The target was the probable lipoprotein LppE of Mycobacterium tuberculosis: CGQAQTVPRKAARLTIDGVTHTTRPATCSQEHSYRTIDIRNHDSTVQAVVLLSGDRVIPQWVKIRNVDGFNGSFWHGGVGNARADRARNTYTVAGSAYGISSKKPNTVVSTDFNILAEC

The starting binder was a nanobody, numbered here sequentially rather than by an antibody scheme: QLQLVETGGGLVKPGGSLRLSCVVSGFIFILQVLAWVRQAPGKELEWVSSIIPSLDTGYYEDSVKGRFTISTDNAKNTLYLQMSSLKPEDTAVYYCARISYRTGEYDYWGQGTQVTVSS

Computed backbone of the complex, before any changes:
Amino acid sequence: CGQAQTVPRKAARLTIDGVTHTTRPATCSQEHSYRTIDIRNHDSTVQAVVLLSGDRVIPQWVKIRNVDGFNGSFWHGGVGNARADRARNTYTVAGSAYGISSKKPNTVVSTDFNILAEC
Amino acid sequence: QLQLVETGGGLVKPGGSLRLSCVVSGFIFILQVLAWVRQAPGKELEWVSSIIPSLDTGYYEDSVKGRFTISTDNAKNTLYLQMSSLKPEDTAVYYCARISYRTGEYDYWGQGTQVTVSS
Repeated sequence: CGQAQTVPRKAARLTIDGVTHTTRPATCSQEHSYRTIDIRNHDSTVQAVVLLSGDRVIPQWVKIRNVDGFNGSFWHGGVGNARADRARNTYTVAGSAYGISSKKPNTVVSTDFNILAEC
Repeated sequence: QLQLVETGGGLVKPGGSLRLSCVVSGFIFILQVLAWVRQAPGKELEWVSSIIPSLDTGYYEDSVKGRFTISTDNAKNTLYLQMSSLKPEDTAVYYCARISYRTGEYDYWGQGTQVTVSS
């Protein structure tokens, strides 16, 4: 009887610059060793991709689109920083992203993020 | 190292259109934050538009909103500015520039391309 299909996944939590949003459950996919975590909240989206390597979870990128007017990204070995962890089906990806805020669109800002999502 | 080269300027009548291009080399394009900045004769530099290529999300100065569109072709390392409904006030040298993640200042500039809007 599909027990996994009858238990709804928990709401995702998205903290950007200290402001927490509780969103619909994340949409997750897997391709080889890469786990993609997609979160949507109205017209905002956040995508995190992590590499699963043994018992390590290595964040590859985080793309933040239109969360409180902020658009920015983290890229492993590139811009920003991040750490990720997994406990069973729950992922945490946290760090800082560089991007543009609609409040001051002619410059770049660094913005902290914390993503909590169940796959 | 990093080099930005603008093309596409010219003379156009009011109400006309032009597309500016900026080819970027020497850096990983998708990681940059890029901008168009213009200078009219005898005027200060004016920020026009910015984009994060990885997110394909543009920001615009109020006077060009609805008339100008910033975009990228990430495969060609090229930044574009599509200008429509041009006005004589848009006459300027247009520069493509990078906004430094470290300082928030423009640290690399192209040579500029002249746009002249005149009857």

The site spanned several target strands and adjoining loops. From the binder's CDR2, L55 lay against target K63, R65, N71 and G72, while Y59 hydrogen-bonded to target N71 and rested on I100, S102 and P105. CDR1 met target W75, I100 and V108, CDR3 reached V79, Y98, T107 and V108, and the framework residue W47 covered target P105 and N106. All structures and binding effects described here were computed, so experiments might show something different.

In the first round, with L31G in CDR1, the binder's predicted hold on the target was essentially unchanged. Leucine had rested against target W75, whereas glycine only grazed W75, V79 and Y98. Hydrogen bonds were both gained and lost elsewhere, perhaps balancing out, and the starting design remained the current lead.

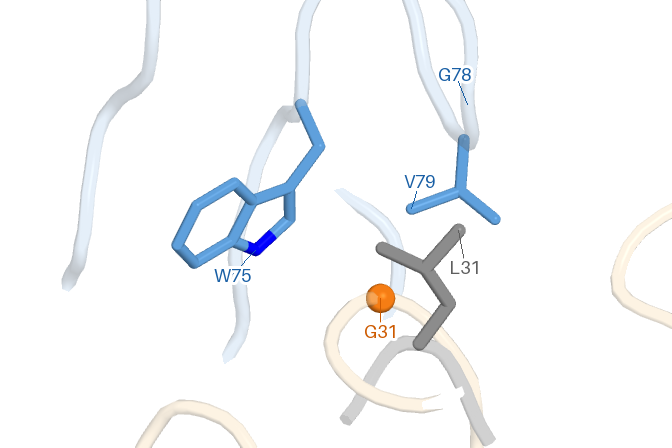
L31G beside target W75, G78 and V79, with the old side chain in gray, the new in orange and target residues in blue. Each close-up shows one of several predicted models, with close polar atoms joined by dashes; only those that persist from model to model count as bonds in the text.

Once V33M was introduced in CDR1, the modelled interaction weakened. Methionine kept valine's contact with target V108 but exchanged I100 for Y98 and G99, and binder L55 and G104 lost their backbone hydrogen bonds to the target. The longer side chain may have shifted the neighbouring loops, and valine was retained.

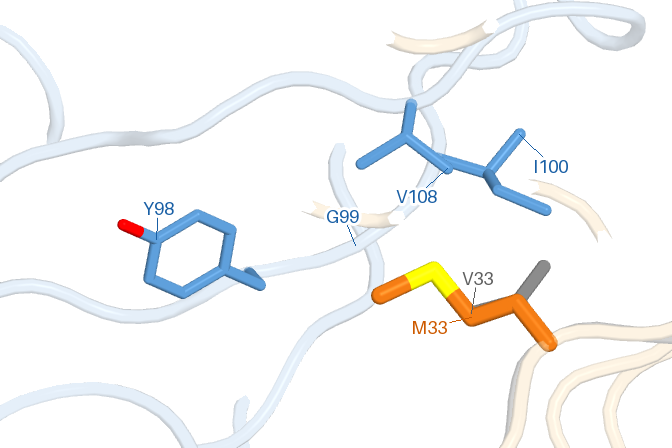
V33M with target Y98, G99, I100 and V108.

Under L31I, predicted binding was slightly better, and this variant became the current lead. Isoleucine met target W75 as leucine had, while binder I52 lost contact with target N71. These contacts did not explain the small gain.

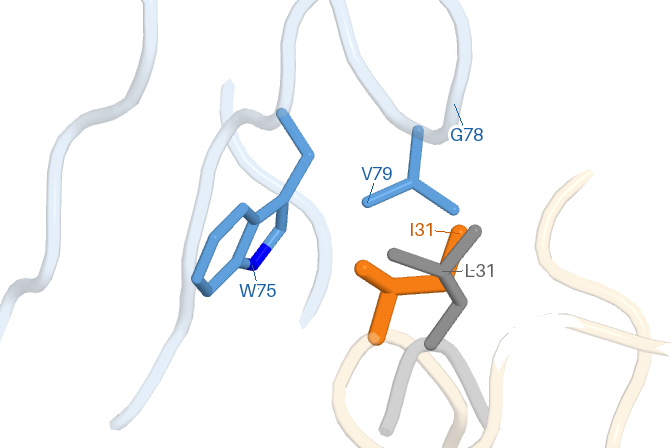
L31I with target W75, G78 and V79.

According to the prediction, the CDR2 variant S54D bound slightly better than the current lead. Aspartate kept the backbone hydrogen bond to target R65 and traded serine's contact with W75 for a salt bridge to K63. A negative charge plausibly suited this basic patch, and the substitution was carried forward.

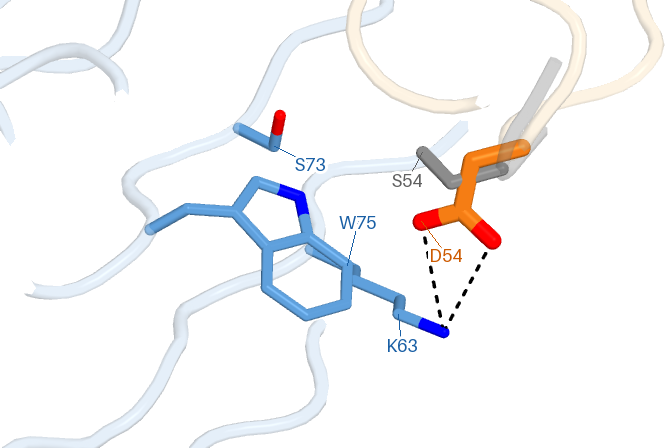
S54D with target K63, S73 and W75.

The computed affinity of the D56E variant, also in CDR2, seemed slightly higher, and it became the current lead. Aspartate had only brushed target R65, and glutamate, longer but equally charged, made no lasting contact with the target. No direct interaction accounted for the improvement.

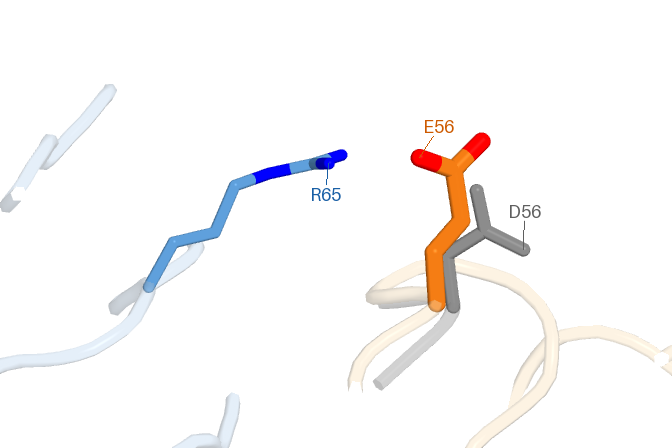
D56E with target R65.

Grafting I99S onto the current lead greatly loosened its predicted grip. In CDR3, isoleucine had lain against target T107 and V108; serine scarcely reached V108, and binder G104 lost its backbone hydrogen bond to target T107. Reduced contact with this loop was a likely cost in this background, and the variant was set aside.

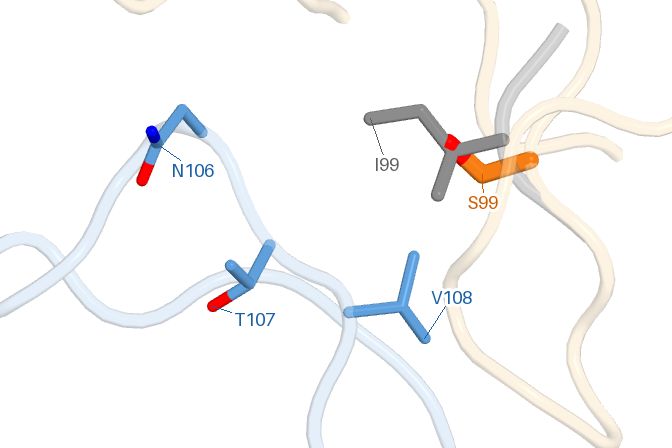
I99S with target N106, T107 and V108.

With P53I/T57I/I99S, the modelled hold on the target tightened, and all three substitutions were carried forward. Binder position 53 made no stable contact before or after, I57 met target N71 as threonine had, and S99 touched target V108 but not T107. Elsewhere, binder I31 gained target G78 and V79, while D54 lost its salt bridge. The CDR2 changes apparently offset or accommodated a serine that had been harmful alone, but no single substitution could be credited.

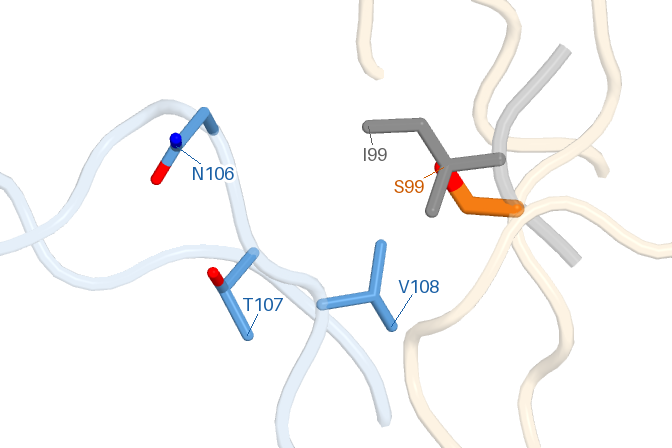
I99S, from P53I/T57I/I99S, with target N106, T107 and V108.

Once L55W was introduced in CDR2, the predicted interaction weakened sharply, so leucine stayed. Tryptophan still touched target K63 and R65 and hydrogen-bonded to the I64 backbone, but gave up N71, G72 and the backbone bond to R65. Binder D54 also lost the hydrogen bonds it had by then formed with target S73 and W75. The indole was probably too bulky to sit where leucine had.

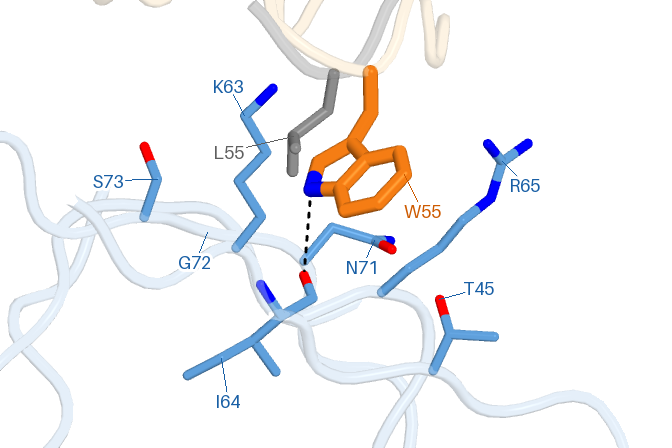
L55W with target K63, I64, R65, N71, G72 and their neighbours.

Under Y59W in CDR2, computed binding was largely unaffected, and tyrosine was kept. Both rings lay against target I100 and P105, and tryptophan replaced the hydrogen bond to target N71 with one to S102. One aromatic hydrogen-bond donor appeared able to stand in for another.

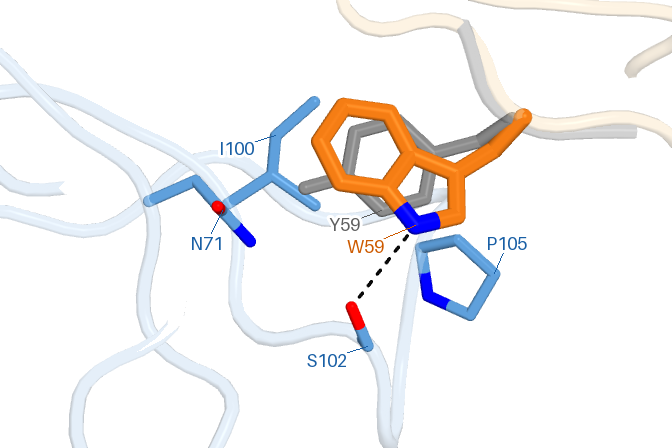
Y59W with target N71, I100, S102 and P105.

In the next round, the I31S variant was predicted to bind much like the current lead, which was retained. Serine stayed against target W75 but lost G78 and V79. New contacts from nearby binder residues I28, I30 and V33 may have compensated for the smaller side chain.

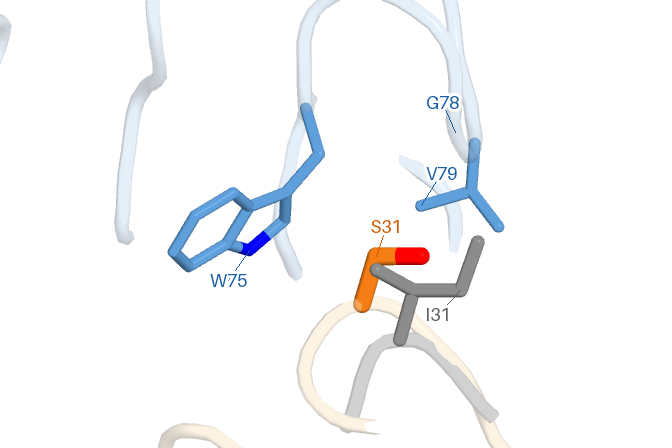
I31S with target W75, G78 and V79.

The modelled affinity of the D54F variant appeared lower than that of the current lead. Phenylalanine spread across target W61, K63, S73 and W75 but could not reproduce aspartate's hydrogen bonds to S73 and W75. Broader nonpolar contact seemed a poor exchange for those bonds, and aspartate remained.

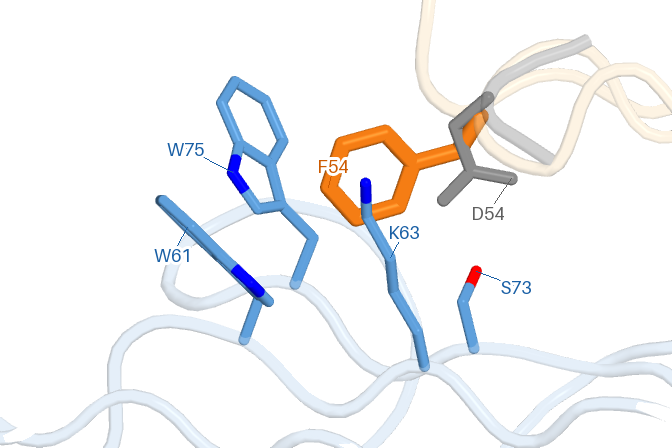
D54F with target W61, K63, S73 and W75.

Grafting I31L onto the current lead left its predicted grip about the same, and the reversion was not adopted. Leucine touched target W75 without reaching G78 or V79, while binder Y59 and S99 gained hydrogen bonds. The slight earlier advantage of isoleucine was not evident in this background.

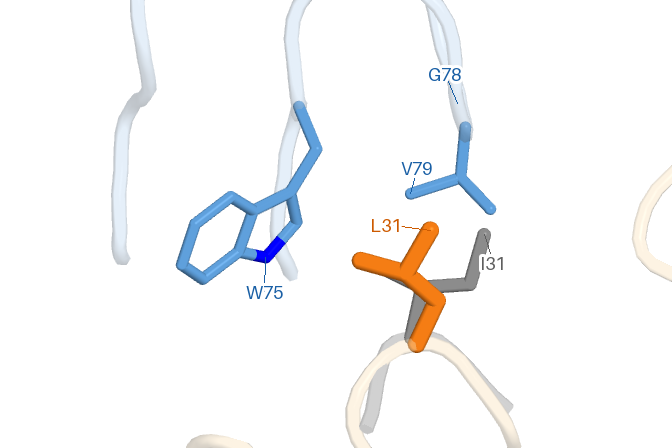
I31L with target W75, G78 and V79.

With R102K in CDR3, the computed hold on the target hardly changed. Arginine had only skimmed target Y98, and lysine found no steady partner, as might be expected of a conservative exchange at the edge of the interface. Arginine was kept.

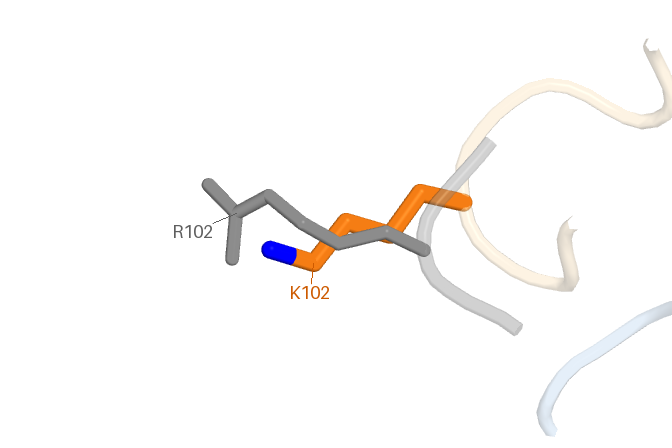
R102K, with no target residue close enough to be drawn.

Once Y59A was introduced, the modelled interaction weakened, and the variant was dropped. Alanine lost the hydrogen bond to target N71 and the contact with I100, and only just reached P105. A methyl group was presumably too small to cover the surface that the ring had occupied.

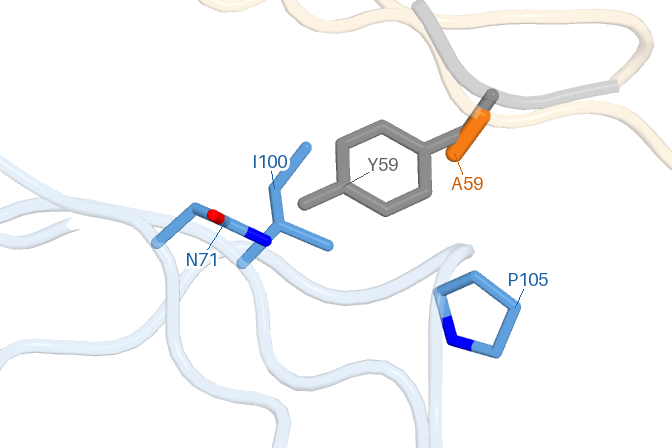
Y59A with target N71, I100 and P105.

Under Y101L in CDR3, predicted binding was about the same, and the current lead stood. Leucine preserved the contact with target V79 but lost both the packing and the backbone hydrogen bond to target Y98. Those interactions were either dispensable or offset by gains at binder I52 and Y59.

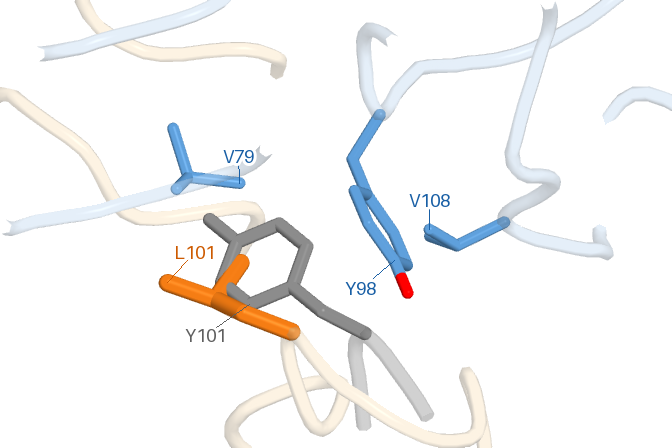
Y101L with target V79, Y98 and V108.

According to the prediction, I31L/D54G/S99I bound worse than the current lead, and it was not taken forward. Binder I99 recovered target T107, but L31 lost target G78 and V79, and G54 lacked the hydrogen bonds to target S73 and W75. Since I31L alone had been neutral, the other substitutions were the likelier cause, although their effects could not be separated.

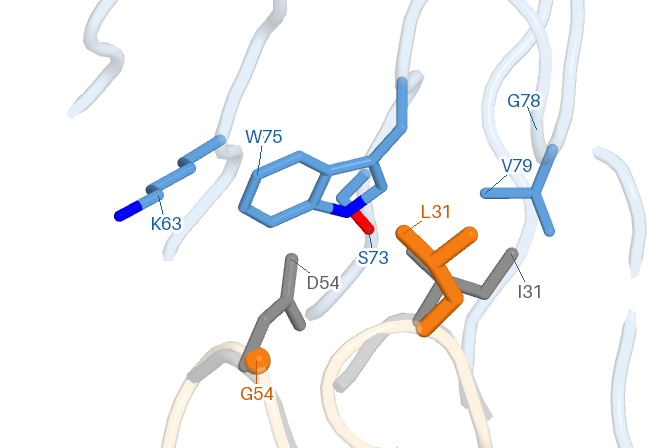
I31L and D54G, from I31L/D54G/S99I, with target K63, S73, W75, G78 and V79.

The computed affinity of the I31R variant seemed slightly lower, so isoleucine stayed. Arginine kept target W75 and lost G78 and V79, but serine and leucine had done the same without penalty. Its length or charge beside this largely nonpolar patch was therefore a more plausible cause.

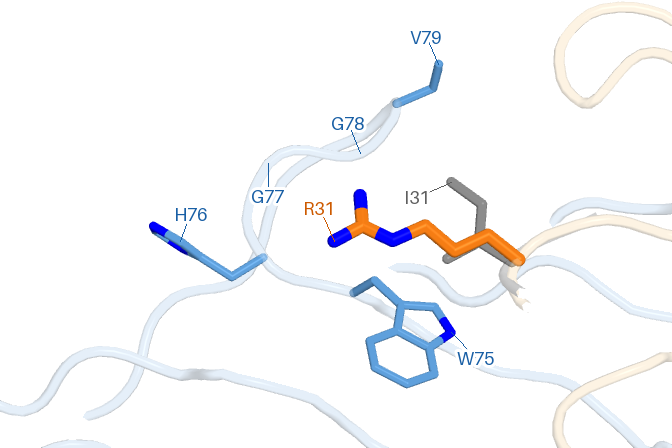
I31R with target W75, H76, G77, G78 and V79.

Grafting Y59M onto the current lead loosened its modelled grip, and tyrosine was again retained. Methionine touched target N71, I100 and P105 but formed no hydrogen bond. Taken with the alanine and tryptophan results, this suggested a need for an aromatic ring, a hydrogen bond or both.

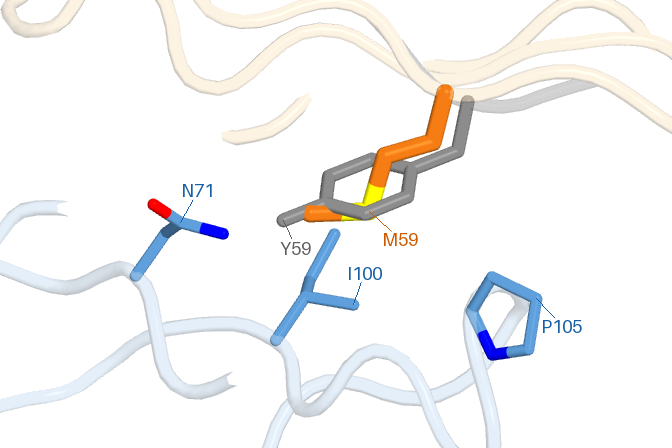
Y59M with target N71, I100 and P105.

With G104I in CDR3, the predicted hold was effectively unchanged, and glycine was kept. Glycine had made only glancing contact with target V108, and isoleucine made none that persisted, so the added hydrophobic bulk apparently found nothing to engage.

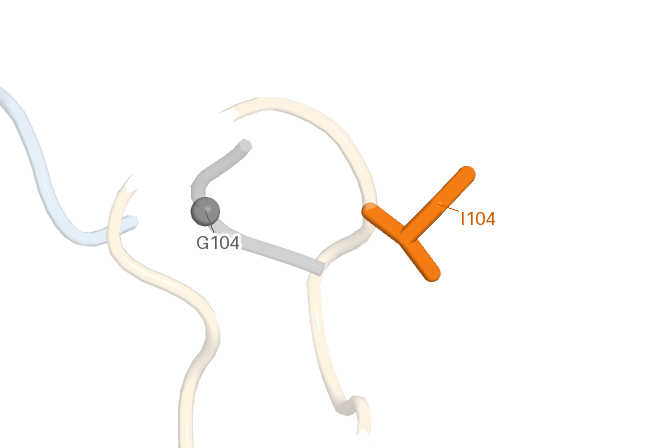
G104I, with the old binder laid onto the new pose and no target residue close enough to be drawn.

The best design overall was the lead established in the seventh round, which carried L31I/P53I/S54D/D56E/T57I/I99S. It was predicted to bind far better than the starting nanobody, through a confidently modelled interface, and had this sequence: QLQLVETGGGLVKPGGSLRLSCVVSGFIFIIQVLAWVRQAPGKELEWVSSIIIDLEIGYYEDSVKGRFTISTDNAKNTLYLQMSSLKPEDTAVYYCARSSYRTGEYDYWGQGTQVTVSS

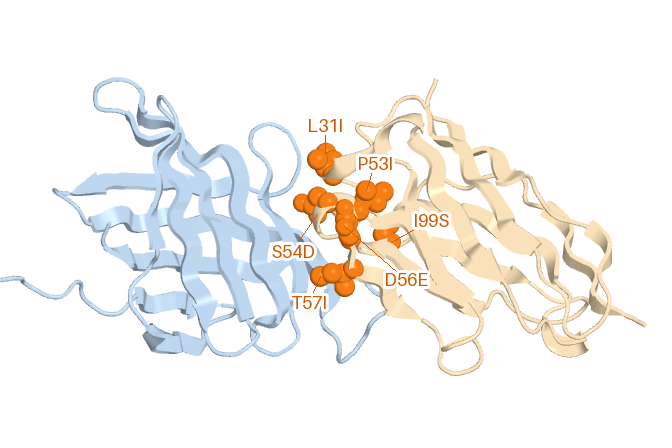
The final complex, with the target in pale blue, the binder in pale orange and side chains that differ from the start as orange spheres.

Taken together, the predictions favored a binder anchored through CDR2. They preferred leucine at position 55, against target K63, R65, N71 and G72; aspartate at 54, hydrogen-bonded to target S73 and W75; and a hydrogen-bonding aromatic, tyrosine or tryptophan, at 59 over target I100 and P105. In CDR1 they favored a compact valine at 33 beside target V108. Serine at binder position 99 was favored only alongside isoleucines at 53 and 57, and glutamate at 56 gave a small, unexplained benefit. Binder position 31 accepted several uncharged residues, while 101, 102 and 104 tolerated the substitutions tried. The models argued against extra bulk at 33 or 55, phenylalanine at 54, alanine or methionine at 59, serine at 99 without the accompanying CDR2 changes and, more mildly, arginine at 31.